Tuning a helical minibinder against a plant enzyme

The starting design is a 76-residue helical minibinder that rests its second and third helices against its target, a putative gamma-glutamylcyclotransferase from a monocot (Liliopsida). Every structure and binding effect described here is computed, not measured.

Target sequence: MEDKRISSPDEHMVFVYGTLMDDQIVKALLKRVPSSFPAILHNHNRYKIEGRVYPAIIPEHSKIVTGKVYPDITDTELDIFDYYEDSGYDKRTVEVVLIEGLEKLTVHAYVWKNKNELKLHGDWSIDEWKQKYFEDYYRMTIQCIEDYHEMRDKDW

Starting design: MSRDEEEEEILERVLERLEEHGIPAEVYVPLVYQLIKRAGDPDAYERFRKIFYRLGISPEIFDEIYDLIEEELARL

Computed backbone of the complex, before any changes:
């Protein structure tokens, strides 16, 4: 498939800006690393969340968030992302601009609901997160996704 | 207070307890949320005890946080 920017009817486009940008995390969750395209989400800003190692984005006029789009996420894979992205996020439909070619796409994104008034601050960076937290976070992610699959098999 | 707000208060209590044992609690937030949501299910104790053990968290520490979660949920 040569046109990586058009998903099929059974596939979802997802913009990621935090821990899901890491190939090892995504591979642990999905058992593959999907194709991705660098992208910008306008009128949002990315913050650290006090007491958490993962970031938030919220609407904020004239700010941008850089990240990437996975254009070919299946229904099952989206369920896994929904499981992974805790209840503090709201899955919304947003418009992003691909950095290459400047195409606009309508995609899913996990936007922070300002749950429990946790303070947002600073600039979250994937490099800082990888340096400080990756090993423990990855080991935890492996255990969680294994339990997710075991439970899903039993709930049929 | 909503169920989500109550779960967040429980989460903060659990994170404090993990910190008291020298465990870097912020990393485990997603796992603790899952435990809080599943506490009371018939097999939750044994499943999560094994998960925490594989992550290097002793059964004694797990029992402390599980008991805390059950006590807090029972007050609701």
């Amino acid at each position: 498939m040569e046109d990586k920017r058009i998903s099929s009817p059974d596939e979802h486009m997802v913009f990621v800006y935090g821990t899901l940008m890491d190939d090892q995390i995504v591979k642990a969750l999905l058992k593959r690393v999907p194709s991705s395209f660098p992208a910008i989400l306008h009128n949002h800003n990315r913050y650290k969340i006090e007491g958490r190692v993962y970031p938030a984005i919220i609407p904020e006029h004239s700010k941008i968030v850089t990240g990437k789009v996975y254009p070919d996420i299946t229904d099952t894979e989206l369920d896994i992302f929904d499981y992974y992205e805790d209840s503090g996020y709201d899955k919304r439909t947003v418009e992003v601009v691909l950095i290459e070619g400047l195409e606009k796409l309508t995609v899913h994104a996990y936007v922070w609901k300002n749950k429990n008034e946790l303070k947002l601050h600073g600039d979250w960076s994937i490099d800082e997160w990888k340096q400080k937290y990756f090993e423990d976070y990855y080991r935890m992610t492996i255990q969680c996704i294994e339990d997710y699959h075991e439970m899903r098999d039993k709930d049929w | 207070m909503s169920r989500d707000e109550e779960e967040e208060e429980i989460l903060e209590r659990v994170l404090e307890r993990l910190e008291e044992h020298g465990i870097p609690a912020e990393v485990y937030v997603p796992l603790v949320y899952q435990l809080i949501k599943r506490a009371g299910d018939p097999d939750a104790y044994e499943r999560f005890r094994k998960i925490f053990y594989r992550l290097g968290i002793s059964p004694e520490i797990f029992d402390e946080i599980y008991d805390l979660i059950e006590e807090e949920l029972a007050r609701l």

On the binder's helix 2, V27, Y28, P30 and L31 cover a patch made up of the target's Y54, Y133, Y137, M140 and C144. Helix 3 lies along target residues R139, Q143 and D147, while acidic residues on helix 1 reach the target's R52. Each round makes one or more swaps in the parent sequence, the best design so far, and is judged against it.

Round 1 is P30K. This helix 2 proline sits against target Y54 and M140. Is the variant a weaker or stronger partner for the target?

Prediction: apparently neither, so the parent sequence stays. The lysine keeps those neighbors, reaches target Y84 and Y137, hydrogen bonds to the Y84 backbone and pairs with target E85. Lost contacts elsewhere, or the cost of partly burying a charge, may cancel the benefit.

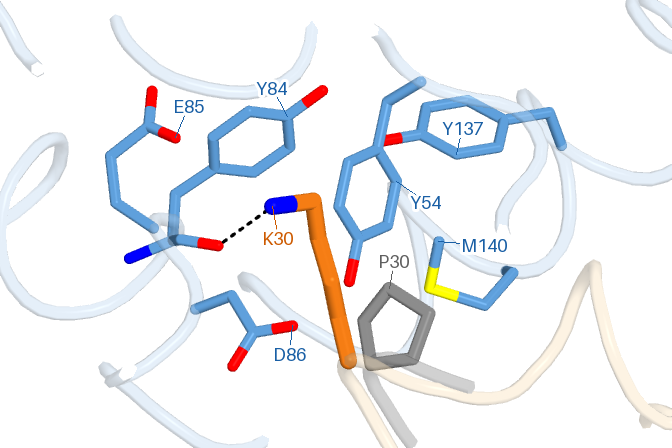
P30K beside target Y54, Y84, E85, Y137 and M140, with the old side chain gray, the new one orange and target residues blue. Each close-up shows one of several predicted models, with close polar atoms joined by dashes; the text follows the consensus of the predictions, so the two can differ.

Round 2 is V27L/L31I/R47N/L55V. V27 touches target Y133, D136 and Y137, and L31 touches target M140 and C144. On helix 3, R47 pairs with target D147, and L55 lies on target R139, M140 and Q143. What's the likely effect?

Prediction: likely a large loss in binding, with no reliable placement on the target. The swaps reshape hydrophobic side chains and remove a charge together, so none can be singled out.

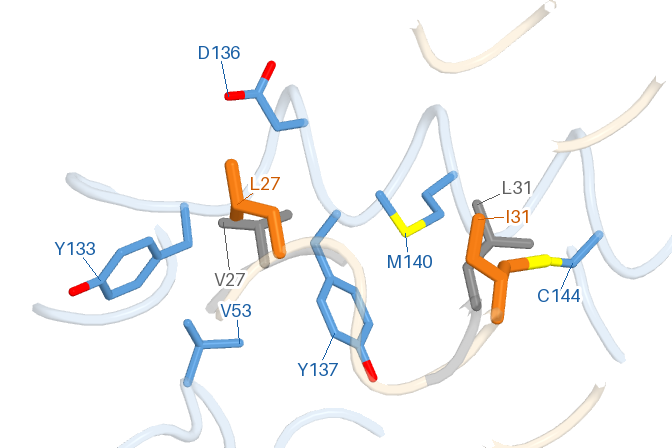
V27L and L31I near target Y133, D136, Y137, M140 and C144.

Round 3 brings L11F, at a helix 1 leucine that only grazes target R52. Does it raise, lower or preserve binding?

Prediction: it lowers binding sharply. The ring does settle against target R52, while binder R47 leaves target M151. These contacts don't explain so large a drop, though the bulkier side chain might disturb the binder's own packing.

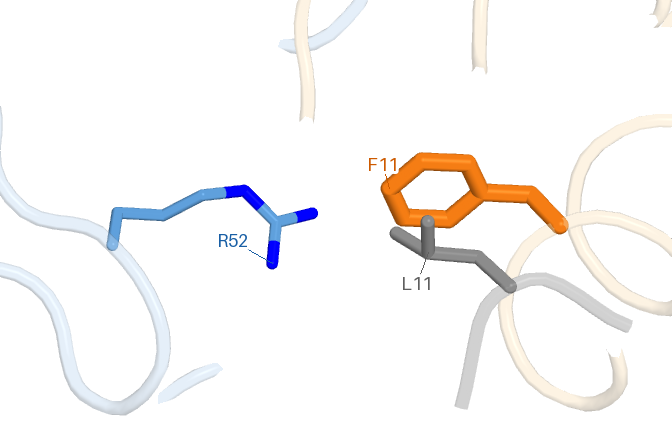
L11F next to target R52.

Round 4 is E5M/E8K/E12D/E26A. E5 brushes target N116, E8 hydrogen bonds to it, E8 and E12 both pair with target R52, and E26 touches target G51. Does the variant gain or lose affinity?

Prediction: neither; affinity is about unchanged, and the parent sequence stays. M5 finds no lasting partner, K8 moves to target E117, A26 touches target R52, and D12 retains its salt bridge there. New salt bridges from binder K37 and R38 to target D86 and D147 may offset what E8 gives up.

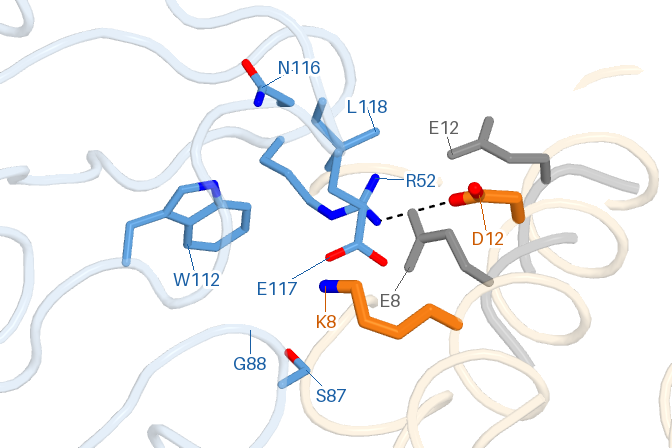
E8K and E12D near target R52, N116 and E117.

Round 5 takes L31I alone, at the leucine lying on target M140 and C144. Would the complex be more or less stable?

Prediction: much less stable. Isoleucine touches the same residues, but binder R54 loses its backbone hydrogen bond to target R139. Isoleucine branches right beside the backbone, which probably fits this spot less well and is also less favorable in a helix.

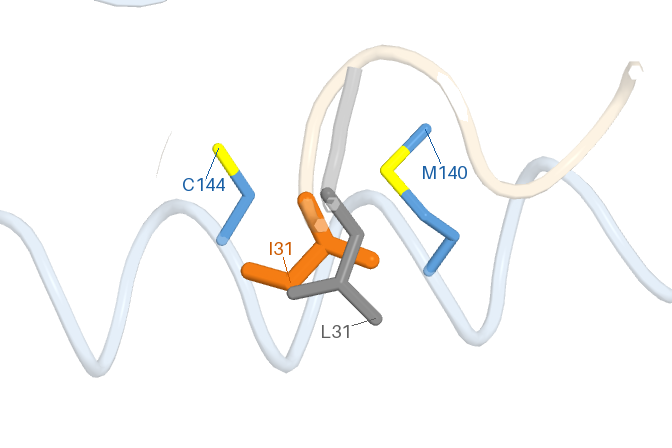
L31I against target M140 and C144.

Round 6 is D4N/E8K/P30G/L55M. D4 is just within reach of target K115, E8 engages target R52 and N116, and P30 and L55 both contact target M140. Is this a weaker or stronger partner?

Prediction: far weaker, it appears, and no convincing complex emerges. Glycine could loosen helix 2 and leave a gap, but the other swaps may contribute too.

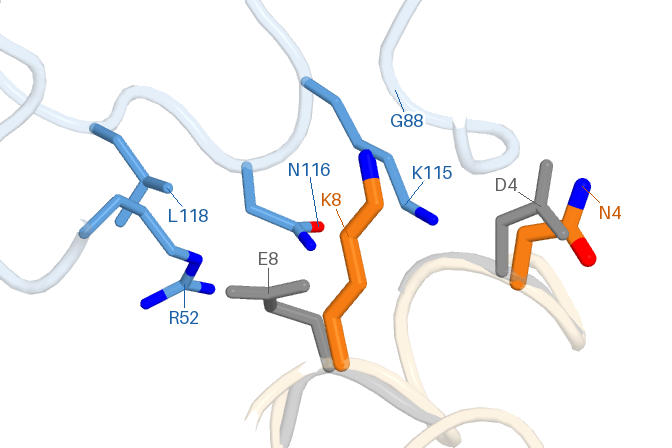
E8K and D4N, overlaid on the parent's pose, near target R52, K115 and N116.

Round 7 is V29Q, at a helix 2 valine that rests on target R52. What's the likely effect?

Prediction: likely a steep loss in binding, with the binder's position left uncertain. A compact, nonpolar side chain may suit the stalk of the target's arginine better than a long, polar one.

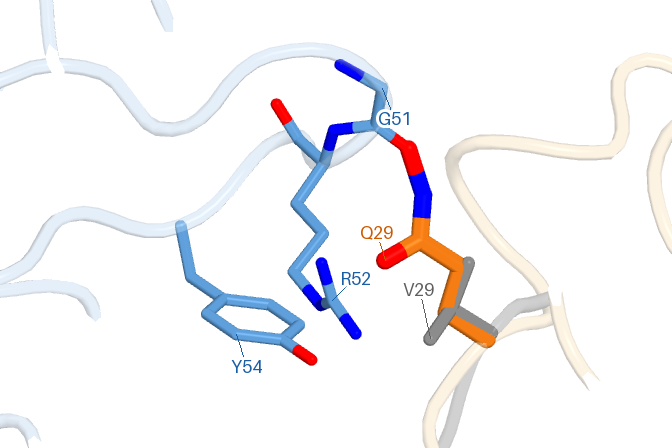
V29Q near target G51, R52 and Y54.

Consider L31V for round 8, again at the leucine over target M140 and C144. Does it raise, lower or preserve binding?

Prediction: it lowers binding, though less than isoleucine does. Valine keeps both neighbors, while binder Y33 slips off target D86. Both replacements branch near the backbone, suggesting that leucine's shape matters. The contacts don't show why valine costs less.

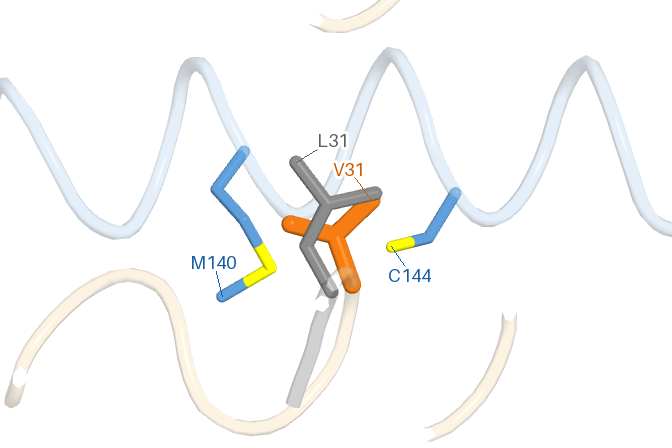
L31V against target M140 and C144.

Round 9 is Y28F/P30R/L31I/L55K. All of the original residues touch target M140, with P30 also on target Y54 and L31 on target C144. Does the variant gain or lose affinity?

Prediction: it loses a great deal, and has no dependable bound position. L31I is damaging alone and could be enough, though new charges near the target's methionine may add to the cost.

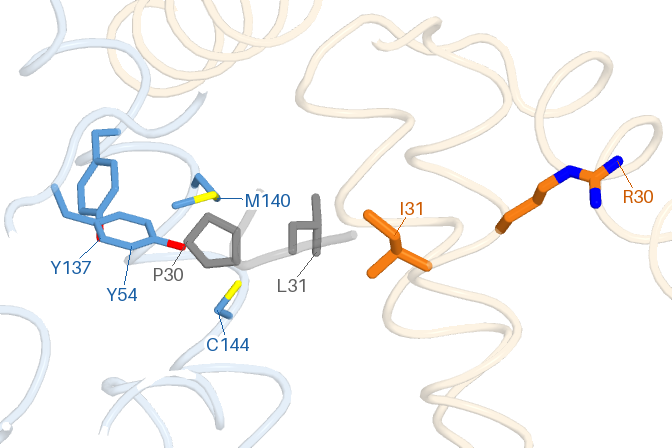
P30R and L31I, overlaid on the parent's pose, near target Y54, Y137, M140 and C144.

Round 10 puts V29T at the valine resting on target R52. Would the complex be more or less stable?

Prediction: less stable. Threonine touches target R52 and Y54, but binder L55 loses target M140 and binder R47 loses target M151. Since threonine is shaped much like valine, this result and V29Q together suggest that polarity is unwelcome here.

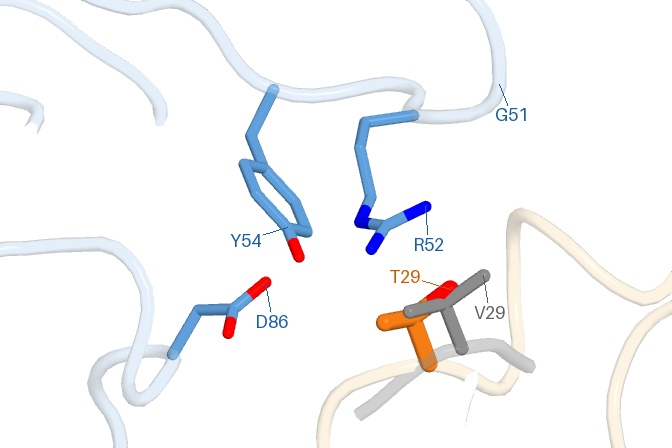
V29T among target G51, R52, Y54 and D86.

Round 11 is L55A, at the helix 3 leucine spanning target R139, M140 and Q143. Is the variant a weaker or stronger partner?

Prediction: weaker, it appears. Alanine still touches target Q143 and makes a backbone hydrogen bond to target R139, but cannot reach M140. New polar contacts elsewhere apparently don't make up for the missing hydrophobic cover.

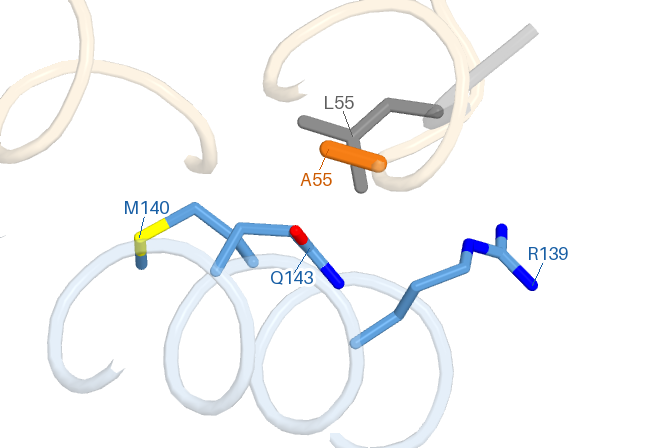
L55A beside target R139, M140 and Q143.

Round 12 is Q34H, at a helix 2 glutamine lying against target Y83. What's the likely effect?

Prediction: likely a gain in binding, and this becomes the parent sequence. Histidine keeps target Y83 and also reaches target C144. Its flat, rigid ring plausibly fills the space between them better than a flexible amide.

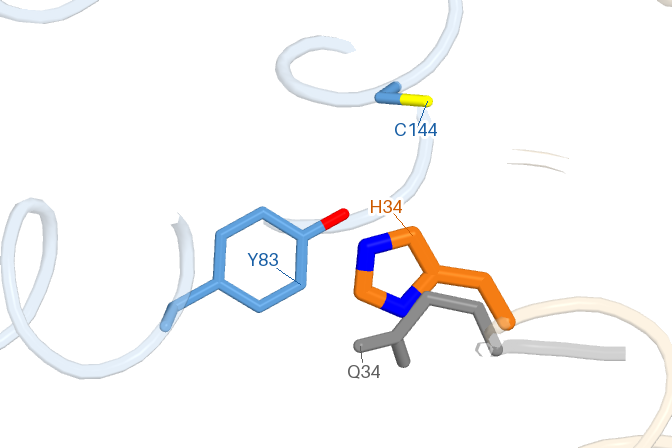
Q34H with target Y83 and C144.

Round 13 is E8A/E12N/R38Y/R47Y. In the new parent, E8 pairs with target R52 and K115, E12 with target R52, and R47 with target D147, while R38 touches target M151. Does this set raise, lower or preserve binding?

Prediction: it lowers binding greatly, leaving no trustworthy pose. Removing charge pairs at both ends of the interface is a possible cause, as is the added aromatic bulk.

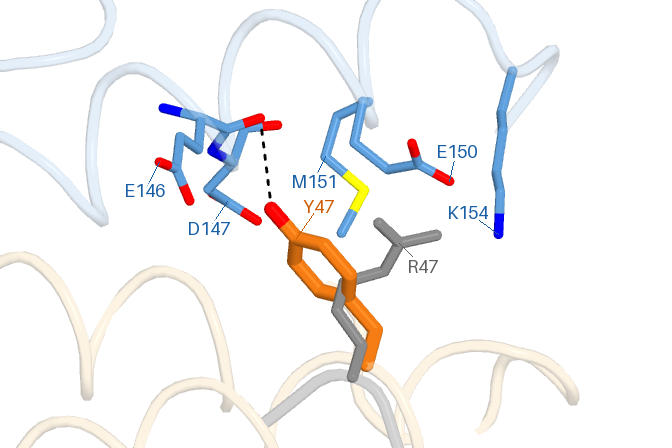
R47Y near target E146, D147, E150, M151 and K154.

Round 14 is H34R, replacing the histidine that touches target Y83 and C144. Does the variant gain or lose affinity?

Prediction: it loses heavily, and cannot be docked with any certainty. Arginine is longer than glutamine or histidine and carries a full charge, so it may be hard to accommodate in this spot.

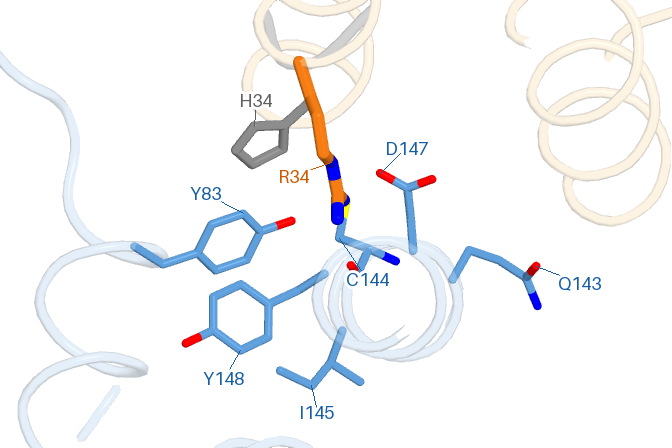
H34R, overlaid on the parent's pose, near target Y83, C144, D147 and Y148.

Round 15 is E26Q/R38Q/R47M/L55Q. E26 touches target G51, R38 touches target M151, R47 pairs with target D147, and L55 covers target R139, M140 and Q143. Would the complex be more or less stable?

Prediction: far less stable, with no clear binding mode. Losing the leucine is a reasonable suspect after L55A, but its effect can't be separated from that of the lost charges.

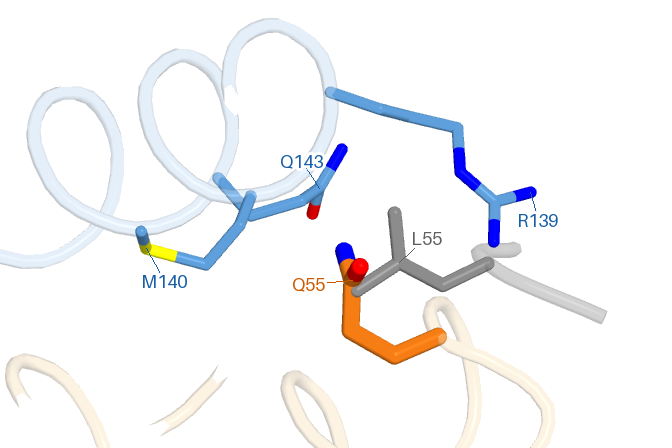
L55Q beside target R139, M140 and Q143.

Round 16 is P30K/F48Y/K50R/I51K. P30 sits on target Y54 and M140. On helix 3, F48 touches target D147, K50 has no lasting partner, and I51 lies on target Q143 and D147. Is this a weaker or stronger partner?

Prediction: stronger, it appears, and all four swaps enter the parent sequence. K30 again extends to target Y84 and Y137, hydrogen bonding to the Y84 backbone. Y48 hydrogen bonds to target D147, K51 adds salt bridges to target E146 and E150, and R50 stays free. Matching this acidic face probably helps, but no one swap can take the credit, and P30K alone made little difference earlier.

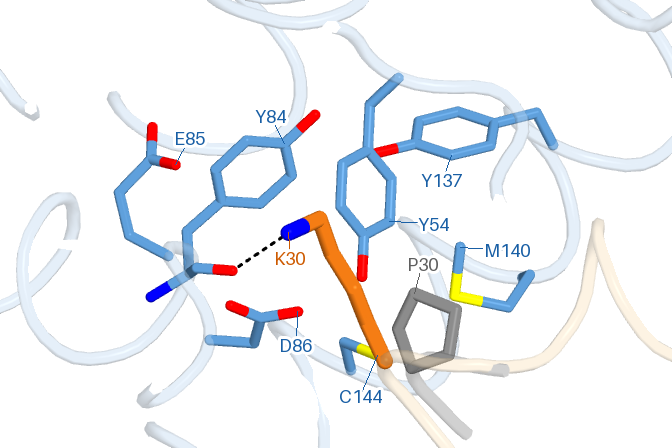
P30K among target Y54, Y84, E85, Y137 and M140.

Round 17 is R54N. This helix 3 arginine hydrogen bonds to target Q143 and pairs with target E146. What's the likely effect?

Prediction: likely a gain in binding, so N54 joins the parent sequence. Asparagine gives up those contacts and makes a backbone hydrogen bond to target R139, while binder E26 shifts from target G51 to V53. The contacts don't readily explain the gain; shedding a positive charge near binder R50 and K51 might help.

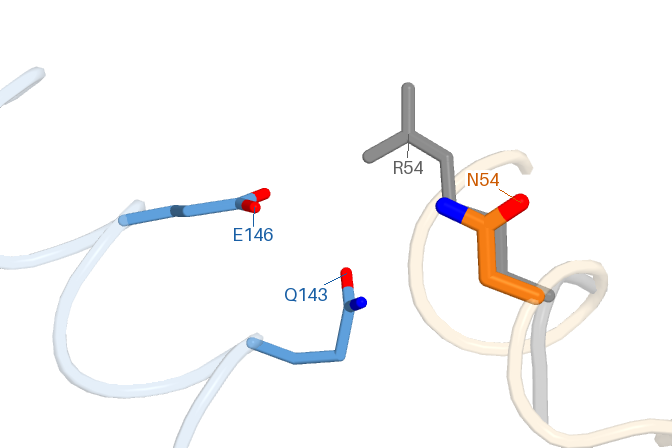
R54N near target Q143 and E146.

Round 18 is E8Y/V29I/K51R/L55A. E8 hydrogen bonds to target N116, V29 rests on target R52, K51 pairs with target E150, and L55 covers target R139, M140 and Q143. Does this set raise, lower or preserve binding?

Prediction: it lowers binding severely, and the binder finds no credible position. L55A costs binding by itself in round 11, but the share of each swap here is unknown.

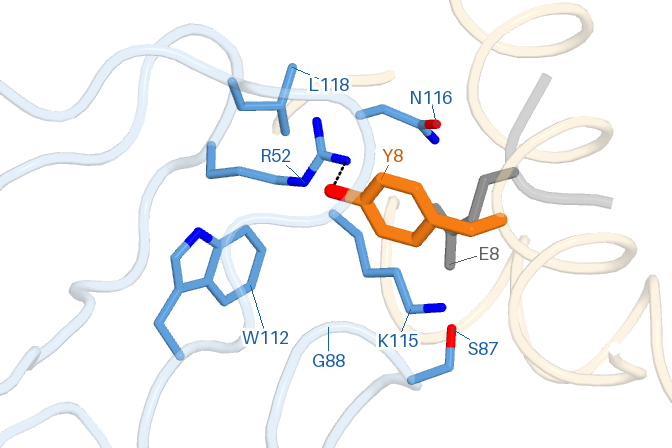
E8Y near target R52, K115 and N116.

Round 19 is K30D/L31F/R47P/L55Q. K30 reaches the backbone of target Y84, and K30, L31 and L55 all touch target M140. R47 pairs with target D147 and E150. Does the variant gain or lose affinity?

Prediction: it loses much of its affinity, with no well-defined complex. An acid near target E85 and D86, a proline within helix 3 and altered packing around target M140 could each contribute.

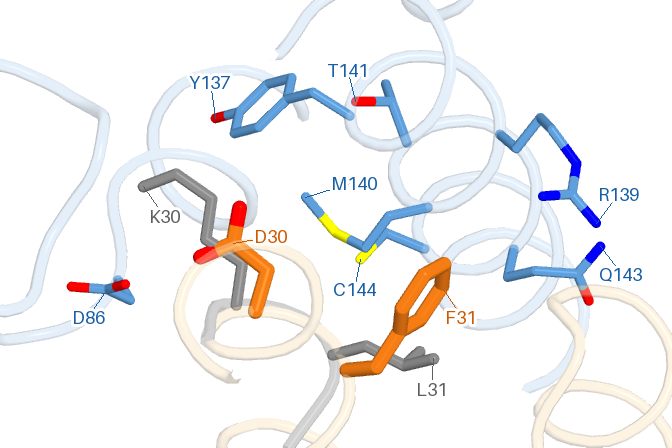
K30D and L31F, overlaid on the parent's pose, near target D86, Y137, M140 and C144.

The best design is the one from round 17. It carries P30K/Q34H/F48Y/K50R/I51K/R54N, has a confidently modelled interface and is predicted to bind far better than the starting design.

Final design: MSRDEEEEEILERVLERLEEHGIPAEVYVKLVYHLIKRAGDPDAYERYRRKFYNLGISPEIFDEIYDLIEEELARL

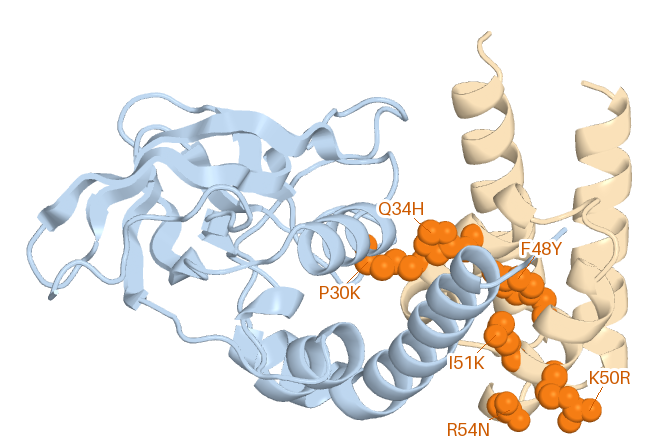
The final complex, with the target pale blue, the binder pale orange and side chains that differ from the start as orange spheres.

The predictions favor a well-fitted hydrophobic center around target M140 and C144. That means leucine at binder positions 31 and 55, alongside V27 and Y28, with nonpolar V29 against target R52. Histidine is the preferred residue of those tried at binder position 34, beside target Y83.

Around that center, they favor K30, Y48 and K51 as part of a set, with K30 reaching the backbone of target Y84 and the others meeting acidic target D147 and E150. Asparagine does better than arginine at binder position 54. The best design also keeps R47 on the acidic face and E12 paired with target R52, though neither is tested alone.

The predictions argue against isoleucine or valine at binder position 31, polar residues at 29, alanine at 55, arginine at 34 and phenylalanine at 11. An added contact is no guarantee of a predicted gain, since the shape and polarity of the side chain making it seem to matter as well.